# Fitting a nanobody to a NusG-like domain protein

The surface this nanobody covers combines a short piece of helix, exposed strands and the loops around them, with aromatic side chains scattered among polar and acidic ones. It belongs to a NusG-like N-terminal domain-containing protein from Roseburia intestinalis. Every structure and binding effect described here is a computed estimate, not a measurement.

Target sequence: MEQSLVWYPVQSNEERAYIVKNKWQLKKFNRIFGCEAFIYPALYVNFFGEFTPVDIKSISSYEKLGYKIIKL

Starting nanobody: QVQLVESGGGLVQPGGSLRLSCAASGSLVSEKNMGWYRQAPGKQRELVAHIIISGLTGYADSVKGRFTISRDNAKNTVYLQMNSLKPEDTAVYYCNEFRYVWRDGRYRPEPNEDSWGQGTQVTVSS

Co-folded model of the target and the binder:
Amino acid sequence: MEQSLVWYPVQSNEERAYIVKNKWQLKKFNRIFGCEAFIYPALYVNFFGEFTPVDIKSISSYEKLGYKIIKL
Amino acid sequence: QVQLVESGGGLVQPGGSLRLSCAASGSLVSEKNMGWYRQAPGKQRELVAHIIISGLTGYADSVKGRFTISRDNAKNTVYLQMNSLKPEDTAVYYCNEFRYVWRDGRYRPEPNEDSWGQGTQVTVSS
Repeated sequence: MEQSLVWYPVQSNEERAYIVKNKWQLKKFNRIFGCEAFIYPALYVNFFGEFTPVDIKSISSYEKLGYKIIKL
Repeated sequence: QVQLVESGGGLVQPGGSLRLSCAASGSLVSEKNMGWYRQAPGKQRELVAHIIISGLTGYADSVKGRFTISRDNAKNTVYLQMNSLKPEDTAVYYCNEFRYVWRDGRYRPEPNEDSWGQGTQVTVSS
């Protein structure tokens, strides 16, 4: 089967960010999402269907933008 | 080896409904992020709905409010309920698992290129 291009649509109405402070929270994050993330401590921001690890100090900034902040 | 078999497509009038099924073997749908994709002639395959391991769902804006993804872990099957169908929904529909891959400073969802099935044709025409 030939490879094809795949588009990932924007998921605009349930933007969430996940607090990952330590290796146990990272393990839980990876299990929940089927992800192989390796960066902690970080805030994992789910935006347009992708996770971007950002500085955990950014929590209040994302709350002000309307993100739901999730503690694992 | 993961095998995915799509079914439930057909010819339907605008405004009608169809329920697609994705029967999986070689992996458990309860342990994977799963997505429904579609490809219209001459267009690229696009993700229309997904359900992640935790059960959270997401939808492309073009189908939001009309399509519902779900799964039945006991049957190892993922469903796409399609309501209020429109001619622009005409496409071959595929299911696939996906995983997040570290690329360009972020974890991006990528489907398993080795597990695409044959798909199921949905045609919406009056």

Numbering runs sequentially along each chain and follows no antibody scheme. Each round alters the incumbent, the best design so far, and is judged against it.

## W102I

Trp102, in the binder's CDR3 loop, rests on target Phe38, Ile39 and Pro53. Would isoleucine be worth keeping here?

No, predicted binding declines, and the starting design stays. The variant cannot be placed reliably on the target. A smaller, branched side chain may fail to span this hydrophobic patch.

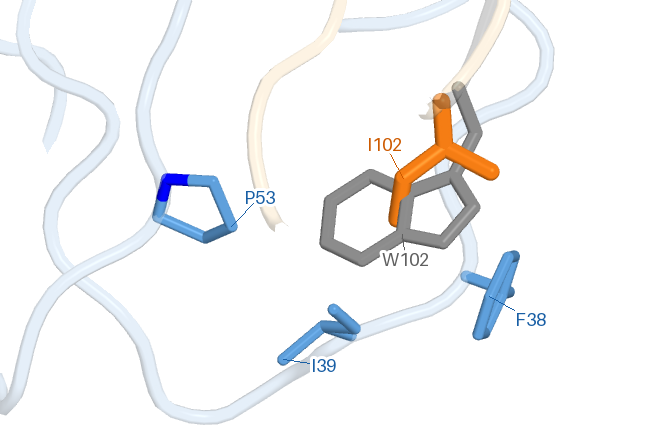
W102I beside target Phe38, Ile39 and Pro53, with the old side chain gray, the new one orange and the target's residues blue. Dashes in these pictures mark polar contacts in a single prediction; the text goes by what most predictions agree on, which may be fewer bonds.

## N33D and L56H

In the binder, CDR1 Asn33 hydrogen-bonds to the backbone of target Phe33, and CDR2 Leu56 leans on target Arg16. Is changing them to aspartate and histidine neutral for binding?

No, it is predicted to be detrimental, and both are dropped. No dependable complex emerges. Aspartate lacks asparagine's hydrogen-bond donor, which could matter, but histidine may share the blame.

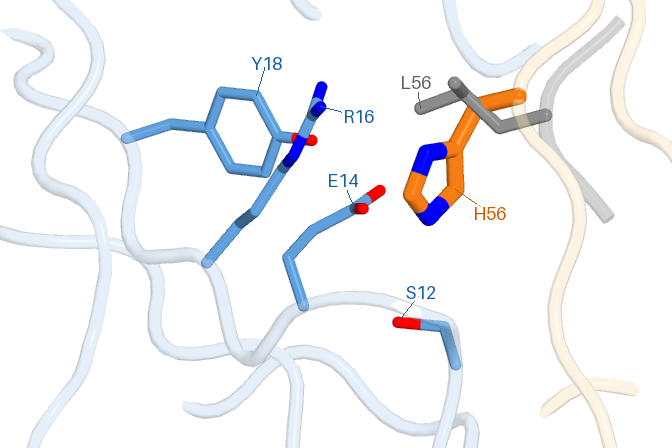
L56H near target Ser12, Glu14, Arg16 and Tyr18.

## Y59R

The binder's CDR2 Tyr59 only grazes target Gln11. Is it true that arginine would impair recognition?

Not true; predicted recognition stays about steady, and the incumbent remains. The binder shifts, with Arg59 hydrogen-bonding to the backbone of target Pro9 and framework Leu47 meeting target Trp7. New contacts need not make a better design.

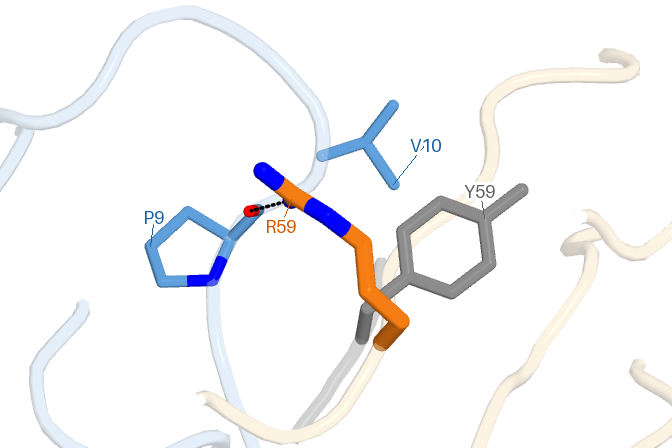
Y59R near target Pro9 and Val10, with the old binder superimposed on the new pose.

## Y59Q and G105L

Binder Tyr59 skims target Gln11, while CDR3 Gly105 skims target Thr52 and Pro53. Would glutamine and leucine be worth adopting?

Not especially; modelled binding barely changes, and neither is kept. Gln59 finds no lasting partner, and Leu105 engages no more than glycine does, which probably explains the indifference.

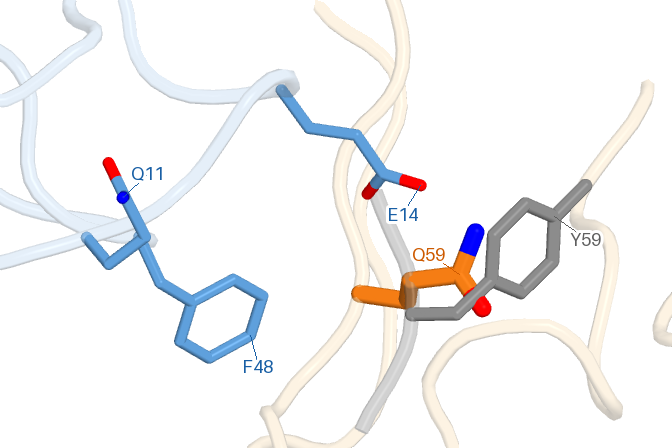
Y59Q with target Gln11, Glu14 and Phe48.

## Y107T

CDR3 Tyr107 nestles among target Cys35, Ala37, Tyr44, Phe51 and Pro53. It also hydrogen-bonds to the target backbone at Phe38 and pairs backbone to backbone with Phe51. Is threonine a neutral replacement?

No, the predicted harm is large, so tyrosine stays. The model finds no convincing placement, probably because threonine is too short to fill the ring's pocket.

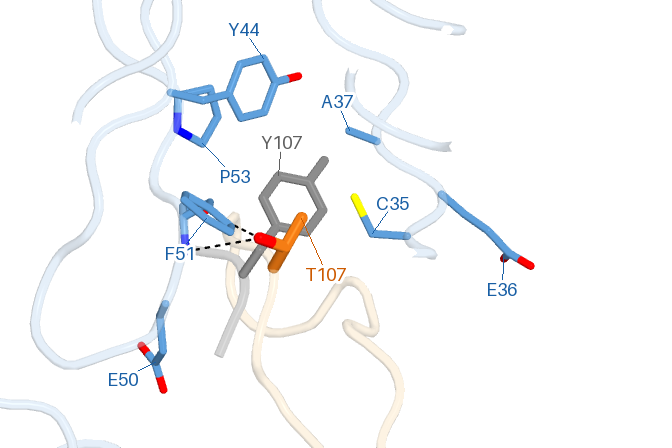
Y107T among target Cys35, Ala37, Tyr44, Phe51 and Pro53.

## P109I

CDR3 Pro109 lies against target Gly49. Would isoleucine impair recognition?

It would not; predicted recognition improves greatly, and this variant becomes the incumbent. Ile109 contacts target Gly49 and Glu50, and its backbone hydrogen-bonds to Glu50. As the binder resettles, its Tyr100 bonds to the Gly49 backbone and its framework Ala60 meets target Phe48. Proline has no backbone NH and restricts loop shape, so replacing it plausibly allows a closer fit.

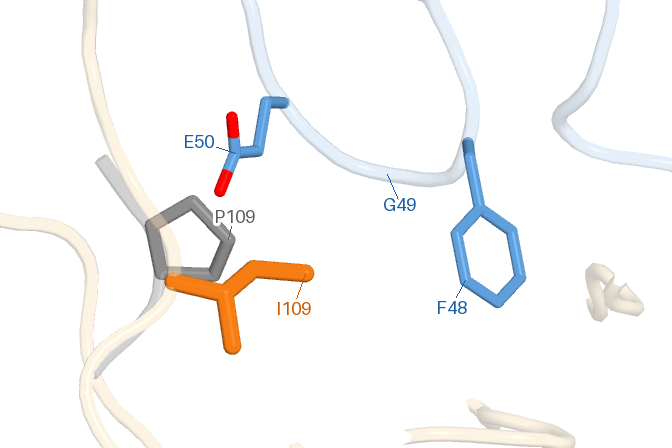
P109I beside target Phe48, Gly49 and Glu50, with the old binder superimposed on the new pose.

## R106Y and Y107W

CDR3 Arg106 now rests on target Thr52, and its neighbour Tyr107 fills the pocket around target Ala37. Would tyrosine at 106 and tryptophan at 107 be worth keeping?

No, predicted binding falls sharply, and the pair is discarded. No trustworthy arrangement is found. Tryptophan may be too bulky for the pocket, although losing arginine could also contribute.

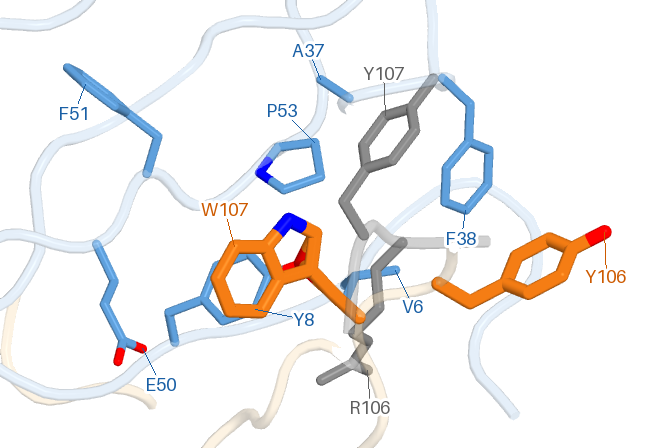
Y107W and R106Y with target Ala37, Phe38, Glu50, Phe51 and Pro53.

## R106K and I109V

Binder Arg106 touches target Thr52, and binder Ile109 holds target Gly49 and Glu50. Are the similar residues lysine and valine neutral substitutes?

No, they are computed to be very detrimental, and neither survives. Lys106 keeps Thr52 and forms a salt bridge with Glu50, but Val109 bonds to the Gly49 backbone and loses Glu50. The binder moves, and its Tyr100 loses the bond to Gly49, suggesting that small changes can unsettle this loop.

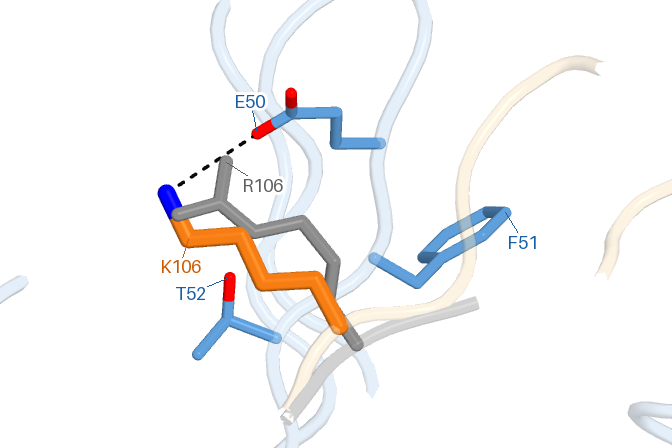
R106K by target Glu50, Phe51 and Thr52, with the old binder superimposed on the new pose.

## S54T and Y107F

CDR2 Ser54 touches Ile32 on the target helix, while binder Tyr107 sits in its pocket, bonded to the backbone of target Phe38. Would threonine and phenylalanine impair recognition?

No; recognition is predicted to improve, and both join the incumbent. Thr54 adds a hydrogen bond to the Ile32 backbone. Phe107 gives up the Phe38 bond but retains most pocket contacts and the backbone pairing with target Phe51, so the hydroxyl seems dispensable. Binder Arg106 gains a salt bridge to target Glu50, while binder His50 loses a bond to target Asn13. Neither substitution can be credited separately.

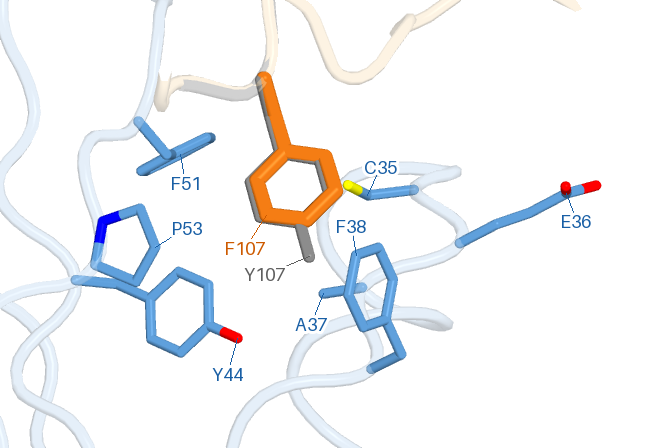
Y107F among target Cys35, Ala37, Phe38, Tyr44, Phe51 and Pro53.

## Y100L and R108Y

CDR3 Tyr100 contacts target Phe33, Cys35, Gly49 and Phe51 and bonds to the Gly49 backbone. Binder Arg108 forms a salt bridge with target Glu50. Would leucine and tyrosine be worth adopting?

No, expected binding drops steeply, and the incumbent stands. The variant has no reliable docking position. Removing a hydrogen-bonding ring and a charge pair together may simply cost too much.

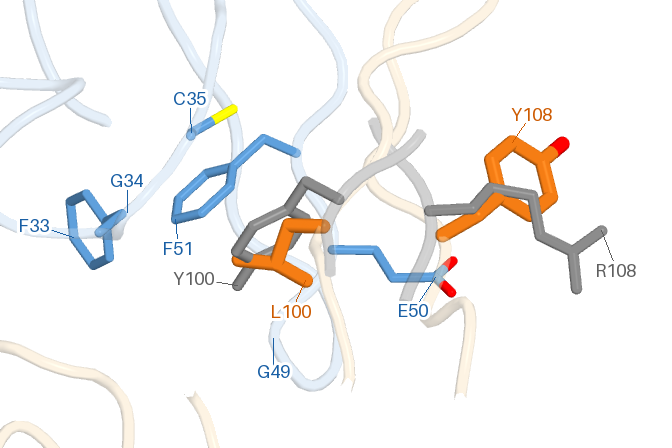
Y100L and R108Y, overlaid on the earlier pose, near target Phe33, Cys35, Gly49 and Glu50.

## Y100L and F107L

Binder Tyr100 lies between target Phe33 and Phe51, and binder Phe107 reaches target Ala37 and Tyr44. Is leucine at both positions neutral?

No, it is highly detrimental in the prediction, and both rings stay. The complex becomes uncertain. Leucine is still hydrophobic, so the size and flatness of at least one ring probably matter.

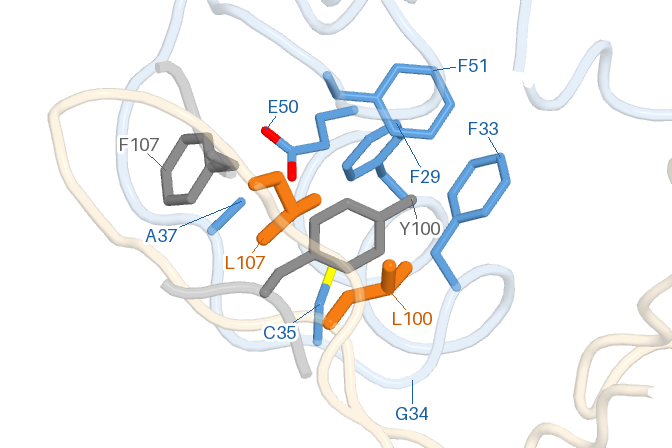
F107L and Y100L with target Phe33, Cys35, Ala37 and Phe51.

## R106M and F107M

Binder Arg106 pairs with target Glu50 and touches Thr52, while binder Phe107 occupies the pocket. Is it true that methionine at both would impair recognition?

True; modelled recognition suffers badly, and the variant is set aside. Met106 only brushes the target. Met107 keeps the backbone pairing but contacts just target Cys35 and Phe51. The repositioned binder picks up contacts with target Asn13, Glu14 and Glu36, apparently too little to offset an underfilled pocket and a missing charge.

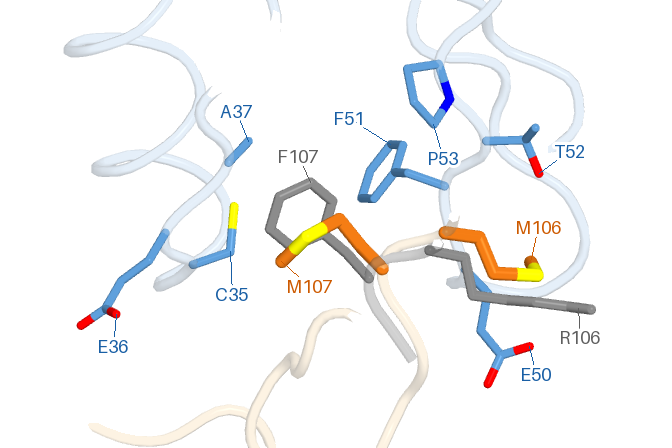
F107M and R106M near target Cys35, Ala37, Glu50, Phe51 and Thr52.

## Y100L and I109P

Binder Tyr100 hydrogen-bonds to target Gly49, and the backbone of binder Ile109 bonds to target Glu50. Would leucine and a restored proline be worth keeping?

No, predicted binding declines greatly, and neither is retained. In an altered orientation, Leu100 reaches only target Cys35 and Phe51, and Pro109 scarcely meets Gly49 and Glu50. Both substitutions probably loosen the hold on the same target segment.

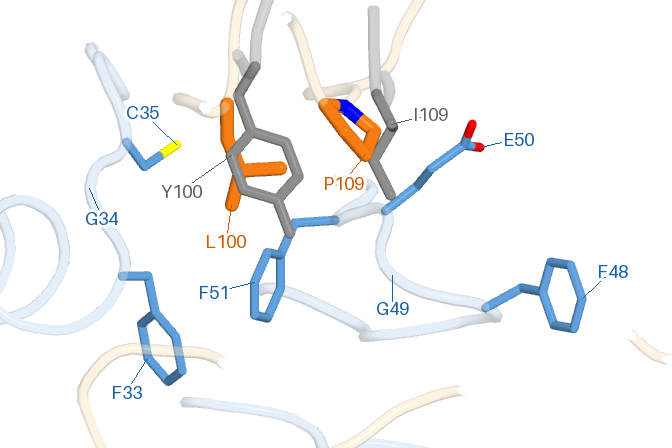
Y100L and I109P with target Phe33, Cys35, Gly49, Glu50 and Phe51.

## R108G and I109P

Binder Arg108 and Ile109 both engage target Glu50, by a salt bridge and a backbone hydrogen bond respectively. Is a change to glycine and proline neutral?

No, the computed loss is severe, and the incumbent holds. Both new residues make only glancing contact, the binder moves, and its Tyr100 loses the bond to target Gly49. This is consistent with undoing P109I, although glycine may add its own cost.

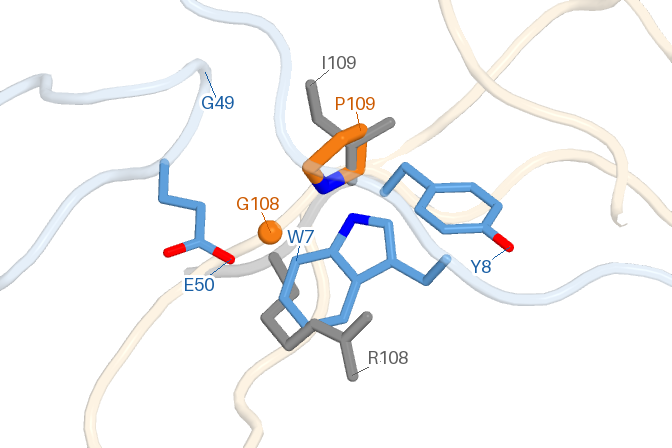
I109P and R108G near target Trp7, Tyr8, Gly49 and Glu50, with the old binder superimposed on the new pose.

## Y59M and W102F

Binder Tyr59 now lightly brushes target Val10, Asn13 and Phe48, while binder Trp102 covers target Phe38, Ile39 and Pro53. Would methionine and phenylalanine impair recognition?

They would not; predicted recognition improves, and both enter the incumbent. The Met59 backbone hydrogen-bonds to target Glu14, and Phe102 keeps Phe38 and Ile39 while releasing Pro53. Set beside W102I, this suggests that the patch prefers a flat ring, though either substitution could supply the gain.

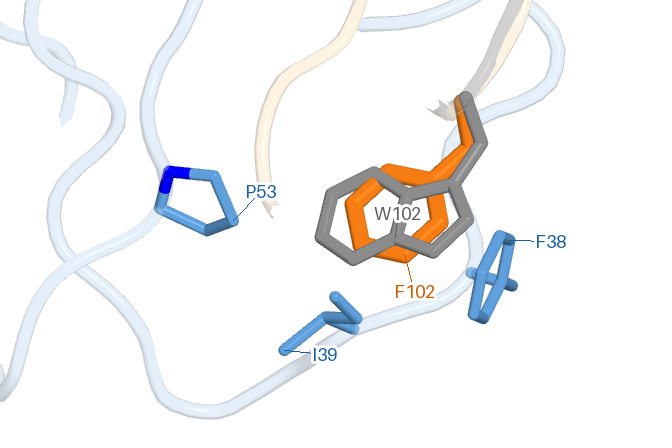
W102F beside target Phe38, Ile39 and Pro53.

## G105Y and I109G

Binder Gly105 hardly reaches target Thr52 and Pro53, while binder Ile109 sits against target Gly49 and Glu50. Would tyrosine and glycine be worth adopting?

No, modelled binding declines, and both are left behind. Tyr105 gains contact with target Ile39 and Pro53, but Gly109 offers only backbone pairing with Gly49. Binder Tyr100 lets go of Gly49, and binder Met59 loses its bond to target Glu14. A backbone NH at 109 thus seems insufficient without a suitable side chain.

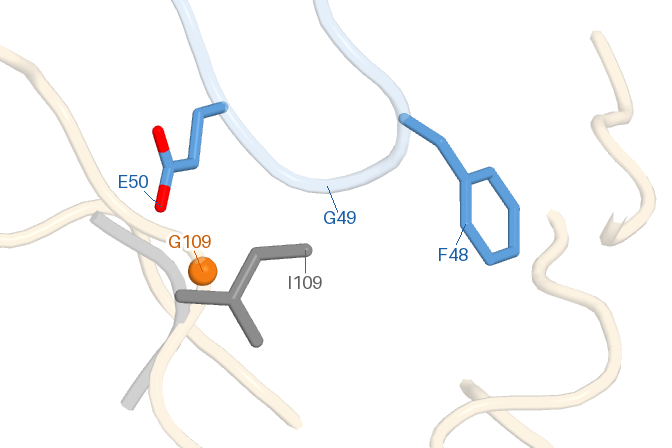
I109G beside target Phe48, Gly49 and Glu50.

## H50M and Y100M

In this incumbent, CDR2 His50 bonds to target Asn13 and touches Phe48 and Gly49. Binder Tyr100 spans target Phe33, Cys35, Gly49 and Phe51. Is methionine at both sites neutral?

No, it is predicted to be very damaging and is rejected. No credible binding geometry appears. Methionine reproduces neither the rings nor their hydrogen bonds, and either loss could be responsible.

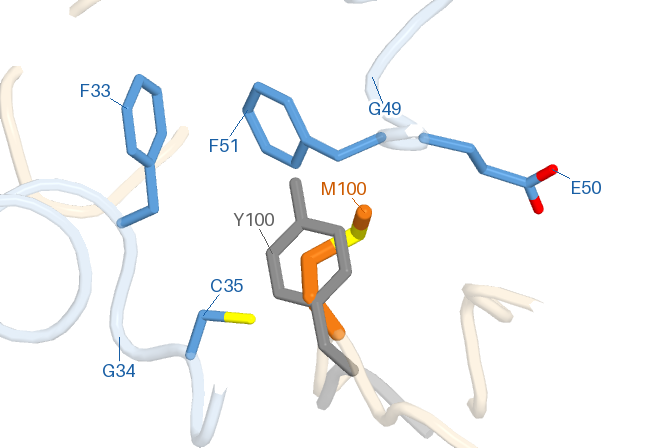
Y100M, overlaid on the earlier pose, with target Phe33, Cys35, Gly49 and Phe51.

## I53N and R106F

CDR2 Ile53 presses on target Ile32 and Phe33, and binder Arg106 engages target Glu50 and Thr52. Is it true that asparagine and phenylalanine would impair recognition?

True, and severely so in the model, leaving the incumbent unchanged. The variant's placement is unresolved. Possibly the polar amide suits the hydrophobic helix poorly, while phenylalanine cannot answer the charge on Glu50.

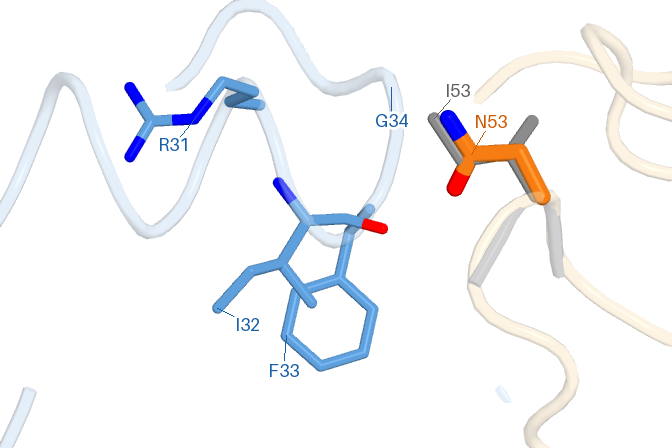
I53N, overlaid on the earlier pose, by target Arg31, Ile32, Phe33 and Gly34.

## N33Y and T54G

Binder Asn33 and Thr54 hydrogen-bond to the target backbone at Phe33 and Ile32 respectively. Would tyrosine and glycine be worth keeping?

No, predicted binding falls a long way, and neither is kept. Both bonds disappear, leaving Tyr33 grazing target Gly49 and Gly54 grazing Ile32. The binder shifts: its Tyr100 gains target Gly34, but its Leu47 and His50 leave target Phe48, and its Leu56 leaves target Phe33. The small polar residues may help align the binder on the helix.

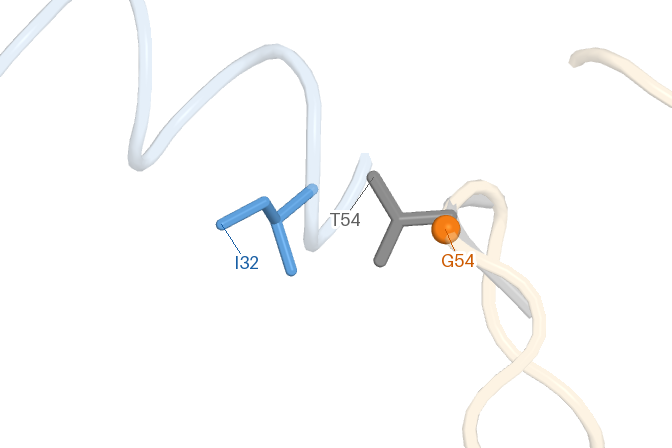
T54G beside target Ile32, with the old binder superimposed on the new pose.

## S54T, Y59M, W102F, Y107F and P109I together

The best design overall carries these substitutions. Its interface is modelled with confidence, and it is predicted to bind far better than the starting nanobody.

Final sequence: QVQLVESGGGLVQPGGSLRLSCAASGSLVSEKNMGWYRQAPGKQRELVAHIIITGLTGMADSVKGRFTISRDNAKNTVYLQMNSLKPEDTAVYYCNEFRYVFRDGRFRIEPNEDSWGQGTQVTVSS

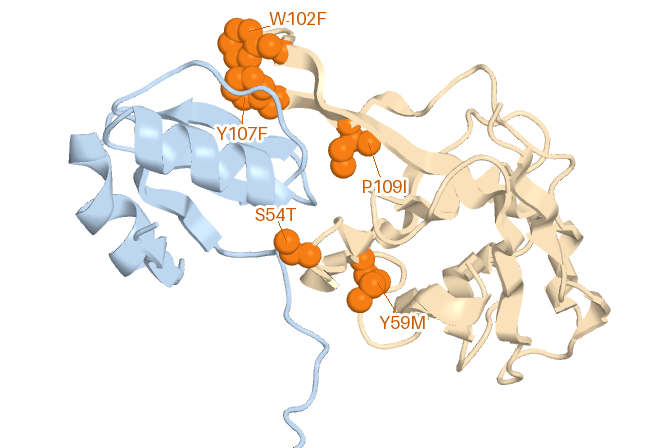
The whole final complex, with the target pale blue, the binder pale orange and the side chains that differ from the start as orange spheres.

## What this target wants from a binder

The predictions favor an interface led by aromatic residues in CDR3. Binder position 107 fills the pocket formed by target Cys35, Ala37, Phe38, Tyr44 and Pro53, and phenylalanine or tyrosine suits it. Binder Tyr100 lies across target Phe33, Cys35 and Phe51, while a ring at binder 102 covers target Phe38 and Ile39.

Along target Gly49 and Glu50, the favored partner is isoleucine at binder 109, which supplies both a backbone donor and hydrophobic bulk. It is the only improvement traced to a single substitution. Arginines at binder 106 and 108 complement the glutamate. At the target helix, the models favor hydrophobic binder Ile52 and Ile53, with Asn33 and Thr54 bonding to the target backbone. Binder position 59 appears tolerant of varied side chains.

The predictions argue against non-aromatic residues at binder 100, 102 and 107, tryptophan at 107, proline, glycine or valine at 109, and loss of the arginines or the helix contacts. Most of these warnings rest on paired substitutions, so the firmest are those tested alone: isoleucine at 102, threonine at 107 and proline at 109.